# Minibinder variants against a phage endolysin from Nocardioides simplex

Target sequence: MTTSQNRWPLLEYGDQRLHTWVIPARTGTFTLRLRNGSAGFLLAYLALWYAEKIEPVFGRVLDDWGHAVRAIRNAITPSNHYSATAMDLNAMAHPLGKVRTGIFRRRTAVDALHAKLRKMRGVIRWGGDYHGRKDEMHFEIVQNITVCEREARRLMKTPRGRRILAANPSQRAVILS

Starting binder sequence: MKIEFKTEEDRQDFIDLIKFFIDRLELASEQPIVTEEDLEIFLKKLKKAIDDWVEDQKKKHGQ

The two are predicted to dock like this:
């Protein structure tokens, strides 16, 4: 297999297409290792908003994770973490398979998250919306690079997008290339 | 605290919760450093998750 479930190419550890995104949340700056360019930007953009509007994120190694070289358990298809197009946020507060975990007991948090994902034009899917086993800590890219680049170009012009790019100065050129 | 499994599904659900936390540790071992602070936070979060599971079981079974 050369691509993950969302059909993005797999990245091995050390791949130059990996970037450690600095996410400058007012609640505390943290980092996530994600794909460079549009996909990583979109995930970082969501992570910044999430940390400020849903619940704080602190970048702890057991809680907050991007790229990982691993297959989905009991599956042949590699995880979207392997292509660095997925992230887990506050994972230990949102165990796999559990619903209405932590802050998501509040309908207003779920509604705000859904509204934000719609404003990002559906480029990211929340694992809490899976039809099968729910995964409320998980977020993943679900559009191809063309769609992601178009959305990233739009969002980089917003105040939040500018904050991400100021903290990740190399990435503007990658998104625009 | 006493953990009692009303059904086999409940028992498996608890086991899956524990496996999830073990999987987080396995993921972290692919990185160079897991600190003592990381492990303390892990234990706190594990205990919280178990407490939440117990409370959810009480609600599920009308206790």
């Amino acid at each position: 297999m050369t691509t993950s479930q969302n059909r993005w190419p797999l990245l091995e550890y050390g791949d130059q297409r990996l970037h450690t995104w600095v996410i400058p949340a007012r609640t505390g700056t943290f980092t996530l290792r994600l794909r460079n360019g549009s996909a990583g930007f979109l995930l970082a953009y969501l992570a910044l908003w999430y940390a400020e509007k849903i619940e704080p994120v602190f970048g702890r190694v057991l809680d907050d994770w991007g790229h990982a070289v691993r297959a989905i358990r009991n599956a042949i298809t590699p995880s979207n973490h392997y292509s660095a197009t997925a992230m887990d946020l506050n994972a230990m507060a949102h165990p796999l398979g559990k619903v209405r975990t932590g802050i998501f007991r509040r309908r207003t948090a779920v509604d705000a998250l859904h509204a934000k994902l719609r404003k990002m034009r559906g480029v990211i899917r929340w694992g809490g919306d899976y039809h099968g086993r729910k995964d409320e800590m998980h977020f993943e890219i679900v559009q191809n690079i063309t769609v992601c680049e178009r959305e990233a170009r739009r969002l980089m012009k917003t105040p939040r997008g500018r904050r991400i790019l100021a903290a990740n100065p190399s990435q503007r050129a990658v998104i625009l290339s | 605290m006493k953990i009692e499994f009303k059904t086999e599904e409940d028992r498996q659900d608890f086991i899956d919760l524990i496996k999830f936390f073990i999987d987080r540790l396995e993921l972290a071992s692919e990185q160079p450093i897991v600190t003592e602070e990381d492990l303390e936070i892990f234990l706190k979060k594990l205990k919280k998750a178990i407490d939440d599971w117990v409370e959810d079981q009480k609600k599920k079974h009308g206790q």

All structures and effects were computed, not measured, with each effect judged by comparing predicted interfaces.

## The Pro95 patch and the Trp65 loop

Variant 1 combined F20R and K45R. Binder Phe20, in helix 1, had packed against target Ala91, Pro95, Leu96 and Met137, while Lys45, in helix 2, had paired with target Asp63 and touched Met92. Predicted binding was much weaker, and no reliable pose emerged. A charge in the nonpolar patch was the likelier cause, though the changes were not separated.

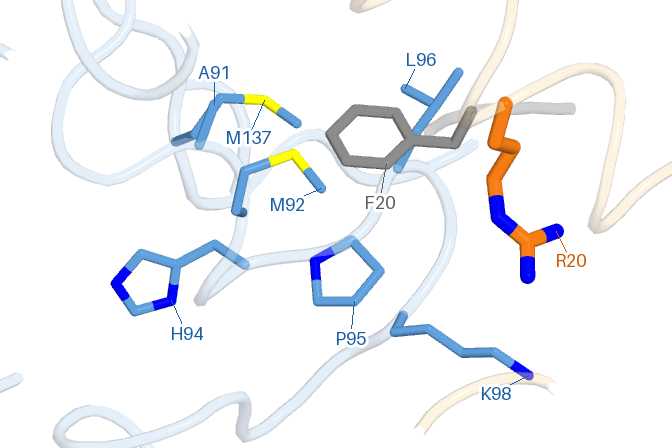
F20R beside target Ala91, Pro95, Leu96 and Met137, with the old side chain gray, the new one orange and target residues blue. These views use one predicted model apiece and draw its polar contacts as dashes; the text goes by what most predictions agree on, which may be fewer bonds.

In variant 2, L27D and E30M replaced a leucine lying on target Trp65 and Arg70 and a glutamate hydrogen-bonded to target Tyr13. The modelled interaction got weaker. Asp27 still touched Trp65 and formed a salt bridge with Arg70, but Met30 only grazed Tyr13 and binder Leu25 left target Leu62. The new ion pair may not have repaid the lost nonpolar surface.

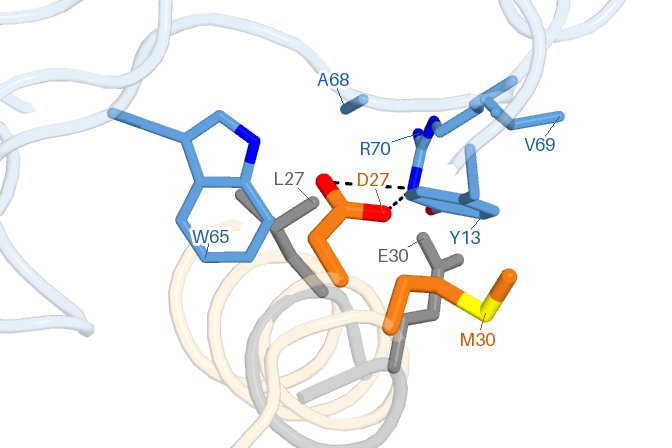
L27D and E30M with target Tyr13, Trp65 and Arg70.

Variant 3 carried Q31F and F42A. Binder Gln31 had rested on target Trp65, and Phe42 on target Leu62 and Met92. The pair was predicted to be harmful. Phe31 added contacts with target Tyr13 and Arg33, but Ala42 reached only Leu62. Although other binder residues now touched Met92, they probably could not replace the ring.

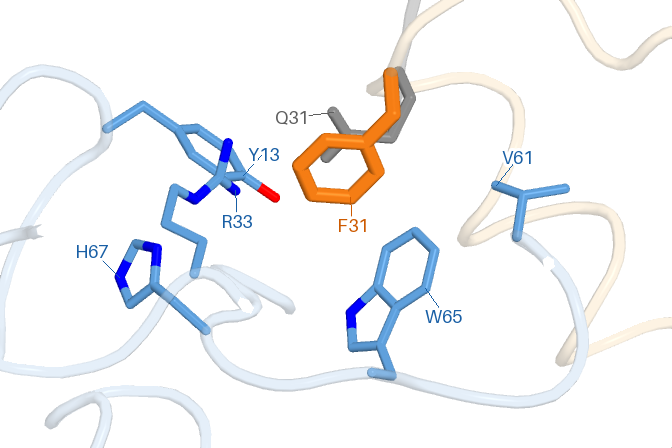
Q31F among target Tyr13, Arg33 and Trp65.

## Around Asp88, Leu62 and Met92

R24K and A28Q made up variant 4. Binder Arg24 had formed a salt bridge with target Asp88, hydrogen-bonded to the Leu62 backbone and touched Ala91; Ala28 had sat against Leu62. The variant was predicted to bind far more weakly and could not be placed with confidence. Lysine may have lacked arginine's hydrogen-bonding geometry, or glutamine may have crowded the loop.

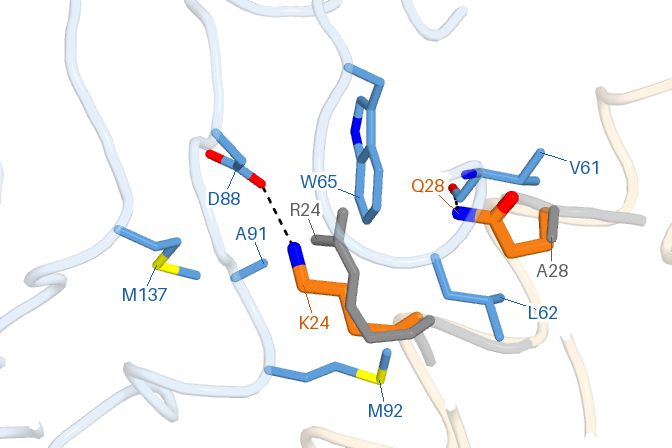
R24K and A28Q near target Leu62, Asp88 and Ala91.

Variant 5 altered the binder phenylalanines on target Pro95 and Met92, through F20K and F42L respectively. The modelled interaction weakened sharply, leaving no dependable pose. A charge at position 20 was again suspect, although the smaller Leu42 could have contributed.

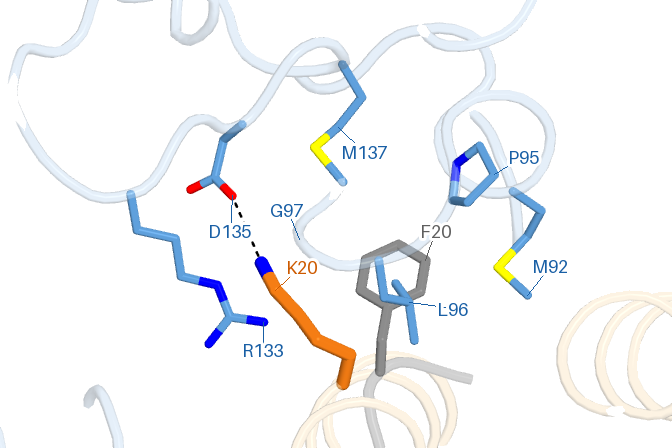
F20K near target Met92, Pro95, Leu96 and Met137.

Variant 6 changed helix 2 with D38H, F42L and K45F. The original residues had contacted target Val61, Leu62 and Met92, and Asp63 and Met92, respectively. Together the changes were predicted to be very harmful. Without a trustworthy structure, the loss could not be traced to any one of them.

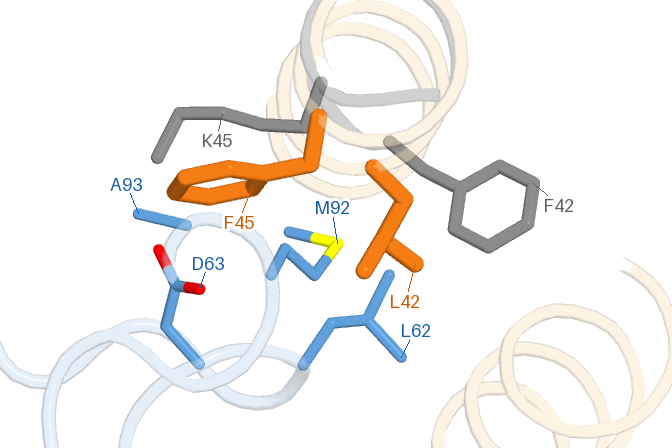
K45F and F42L, laid onto the earlier design's pose, with target Leu62, Asp63 and Met92.

## The Val61 edge

Variant 7 joined Q31F, at the binder glutamine on target Trp65, with D52G, at a helix 2 position lacking steady target contact. Binding was predicted to be much weaker. Phe31 packed only on target Arg33, and binder Glu26 paired with target Arg70. Leaving Trp65 may have been costly, and glycine may have loosened helix 2.

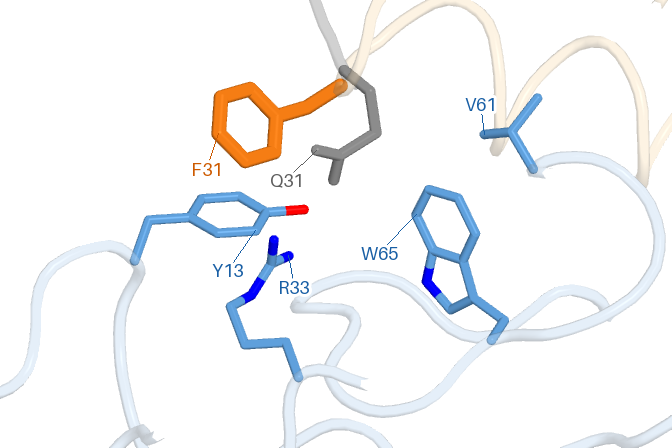
Q31F with target Tyr13, Arg33 and Trp65.

Variant 8 brought together E30K, P32A and I41L. Binder Glu30 had hydrogen-bonded to target Tyr13, Pro32 in the connecting loop had made no lasting contact, and Ile41 had leaned on target Arg60. This variant was predicted to bind more tightly and became the parent sequence. Binder Ala32 and Ala28 now touched target Val61, and Leu41 added target Met92. This nonpolar packing plausibly outweighed the loss of the Tyr13 hydrogen bond and of binder Lys45's salt bridge to target Asp63.

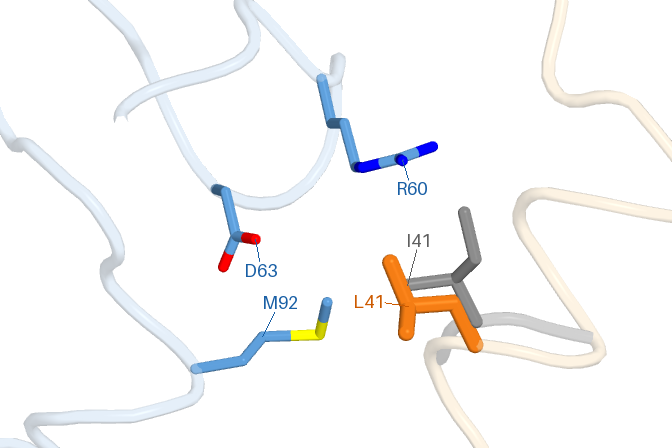
I41L beside target Arg60, Asp63 and Met92.

Variant 9 added D13N, D38L and F42S to the new parent sequence. Binder Asp13 had paired with target Lys98, Asp38 had touched target Val61, and Phe42 had covered target Leu62 and Met92. The modelled interaction got far weaker, and the pose was uncertain. Losing either the salt bridge or the aromatic packing could have been responsible.

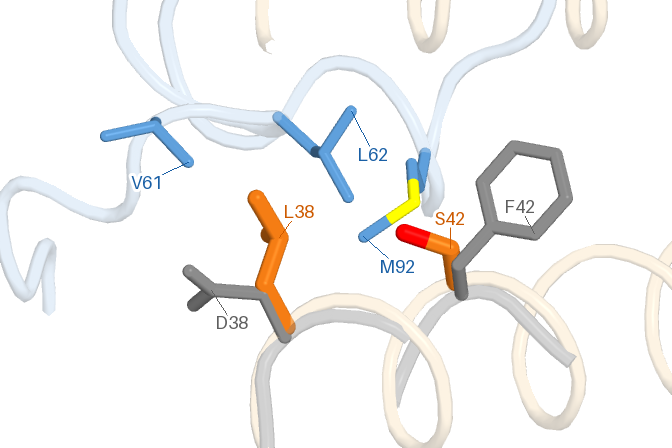
F42S and D38L, laid onto the earlier design's pose, with target Val61, Leu62 and Met92.

## From Met92 to Pro95

Variant 10 contained only K45Y, at a binder lysine now simply resting on target Met92. The change was predicted to be harmless but of no clear benefit, and was not kept. Tyr45 touched target Met92 and Ala93, while binder Leu41 lost Met92 and Gln31 lost target Trp65. Gains and losses apparently balanced.

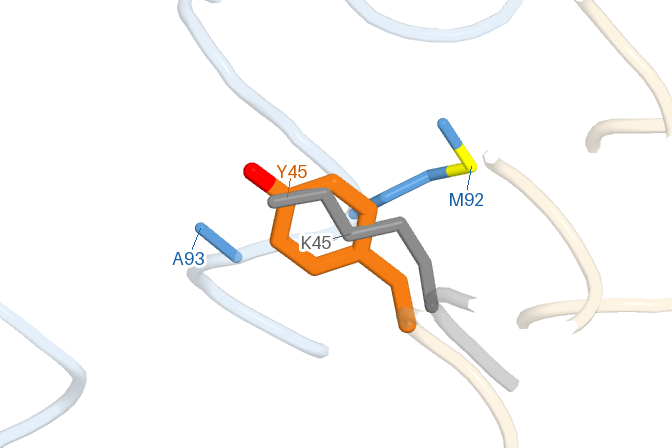
K45Y against target Met92 and Ala93.

In variant 11, R24N removed the binder arginine that engaged target Asp88, Ala91 and the Leu62 backbone while lying near the like-charged Arg70. Predicted binding fell steeply. Asn24 touched only target Trp65, and binder Glu37 lost its salt bridge to target Arg60. A short, neutral side chain presumably could not link the acid and the backbone as arginine had.

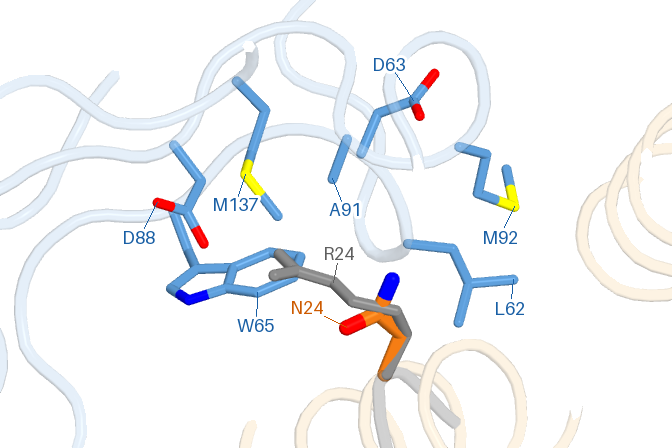
R24N with target Leu62, Trp65 and Asp88.

Variant 12, F20S, replaced the binder ring spanning target Ala91, Pro95, Leu96 and Met137. It was predicted to bind more weakly. Ser20 retained only Leu96, and although binder Phe21 picked up Pro95, the patch was probably left poorly covered.

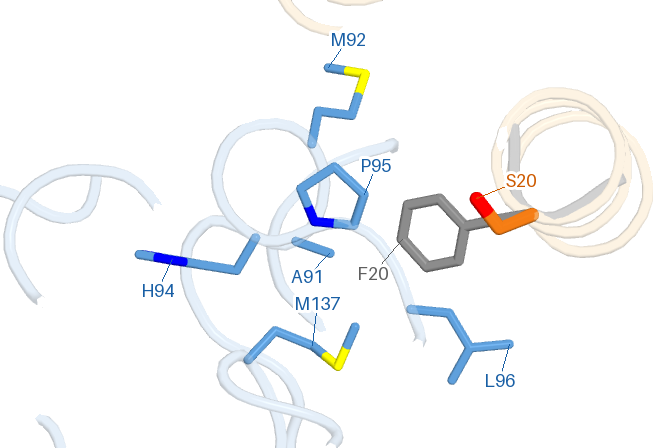
F20S beside target Ala91, Pro95, Leu96 and Met137.

## The Trp65 loop and the flanking patches

Variant 13 paired D13E, at the binder's salt bridge to target Lys98, with A32Y, at its loop contact with target Val61. The modelled interaction weakened. Glu13 held no steady contact despite keeping the charge. Tyr32 stayed on Val61, but binder Ala28 left it and Gln31 moved from target Trp65 to Ala68, suggesting that the larger residue disturbed its neighbours.

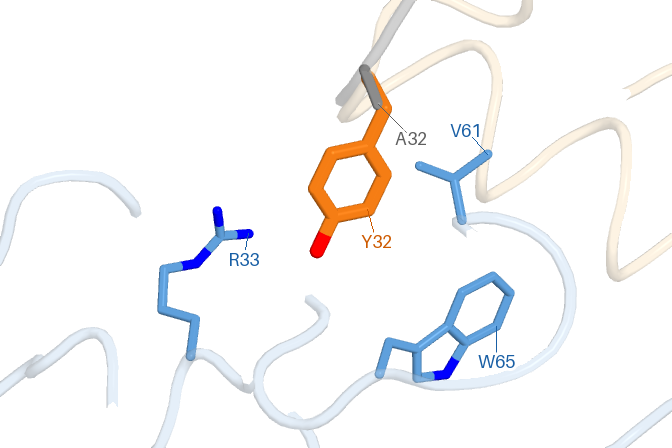
A32Y near target Arg33, Val61 and Trp65.

Variant 14 made the single change L27M, where binder Leu27 had packed on target Trp65 and Ala68. It was predicted to be helpful and entered the parent sequence. Met27 lay against Trp65 and Arg70, while binder Asp23 paired with target Arg70 and Gln31 exchanged Trp65 for a hydrogen bond to target Arg33. The flexible, unbranched side chain may have fitted this surface better.

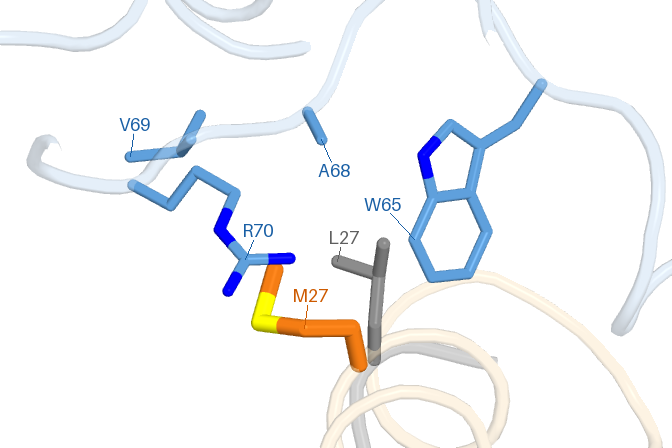
L27M with target Trp65, Ala68 and Arg70.

F20L, in variant 15, put leucine in place of the binder phenylalanine on target Ala91, Pro95, Leu96 and Met137. Much weaker binding was predicted, with no credible pose. Nonpolar character alone seemed insufficient, pointing to a need for the broad, flat ring. The contacts did not explain why leucine fared worse than serine had.

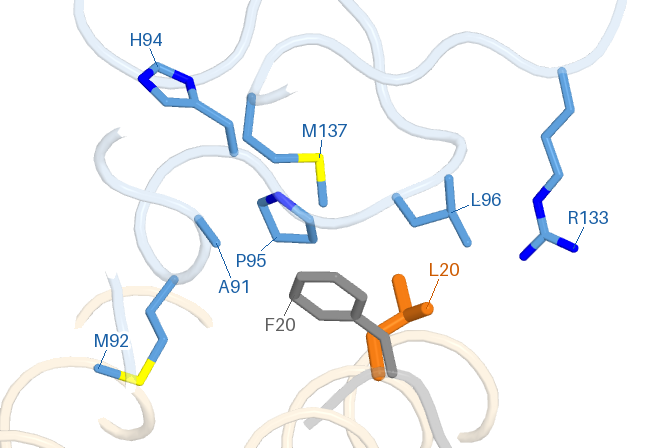
F20L among target Ala91, Pro95, Leu96 and Met137.

Variant 16 combined A28G and Q31M. Binder Ala28 had packed on target Val61 and Leu62, and Gln31 had hydrogen-bonded to target Tyr13 and Arg33 and touched Ala68. The modelled interaction got stronger, making this the parent sequence. Gly28 only brushed the target, Met31 packed on Trp65 and Ala68, and binder Val34 reached Leu62. Glycine may have made room for this packing, though neither change was tested alone.

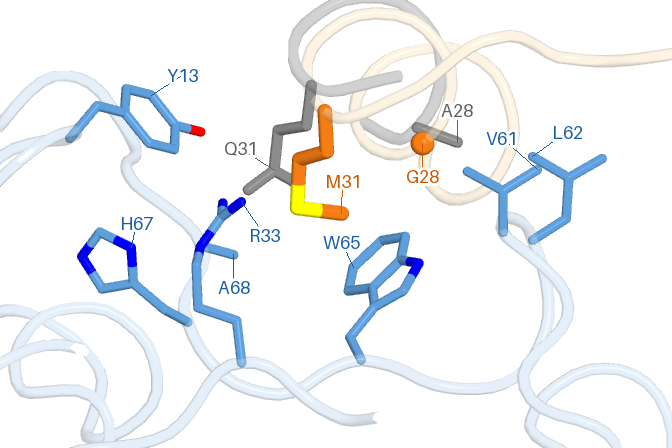
Q31M and A28G with target Val61, Leu62, Trp65 and Ala68.

Variant 17 comprised D16W, D23F and F42A. Binder Asp16 had scarcely contacted target Arg133, Asp23 had paired with target Arg70, and Phe42 had rested on target Leu62 and Met92. The set was predicted to be very harmful and gave no convincing pose. Added bulk, the lost salt bridge or the missing Phe42 ring could each have played a part.

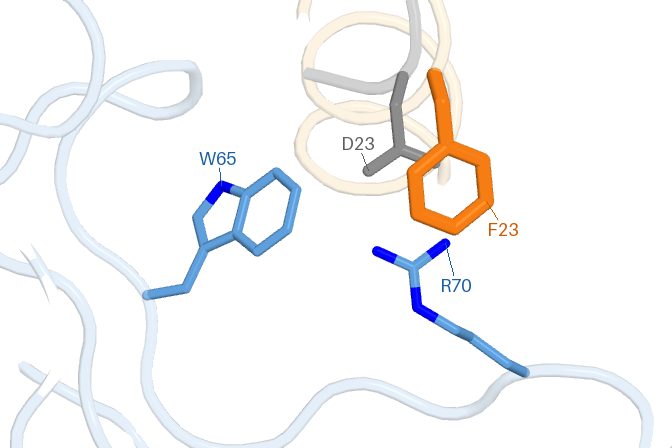
D23F, laid onto the earlier design's pose, with target Trp65 and Arg70.

## The whole interface

Variant 16 was the best design, carrying L27M, A28G, E30K, Q31M, P32A and I41L. Its modelled interface was confident, and it was predicted to bind much more tightly than the starting binder.

Final binder sequence: MKIEFKTEEDRQDFIDLIKFFIDRLEMGSKMAIVTEEDLELFLKKLKKAIDDWVEDQKKKHGQ

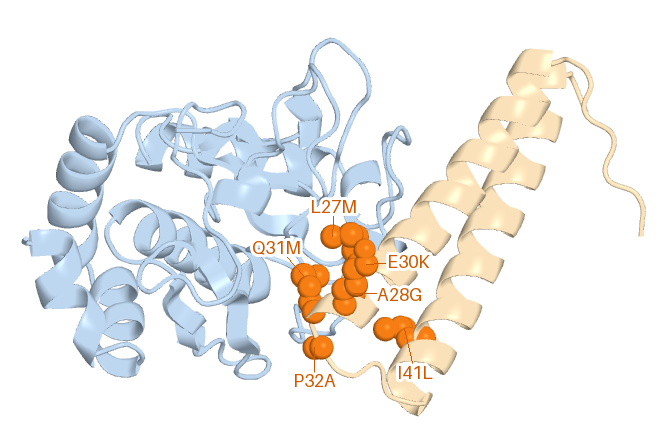
The final complex, with the target pale blue, the binder pale orange and side chains that differ from the start as orange spheres.

The predictions favored two binder anchors, each tested alone: phenylalanine at 20 on target Ala91, Pro95, Leu96 and Met137, and arginine at 24 between target Asp88 and the Leu62 backbone. Methionine was preferred at 27, against target Trp65 and Arg70.

On evidence from combined changes, they also favored methionine at 31 on target Trp65, small residues at 28 and 32 near target Val61, and leucine at 41 and phenylalanine at 42 on target Met92. Binder Asp13 and Asp23 kept salt bridges to target Lys98 and Arg70, while position 45 accepted lysine or tyrosine.

The predictions argued against charged or smaller residues at 20 and against shortening Arg24. Less certainly, they disfavored shrinking Phe42, an acid at 27, phenylalanine at 31 and bulk at 28 or 32.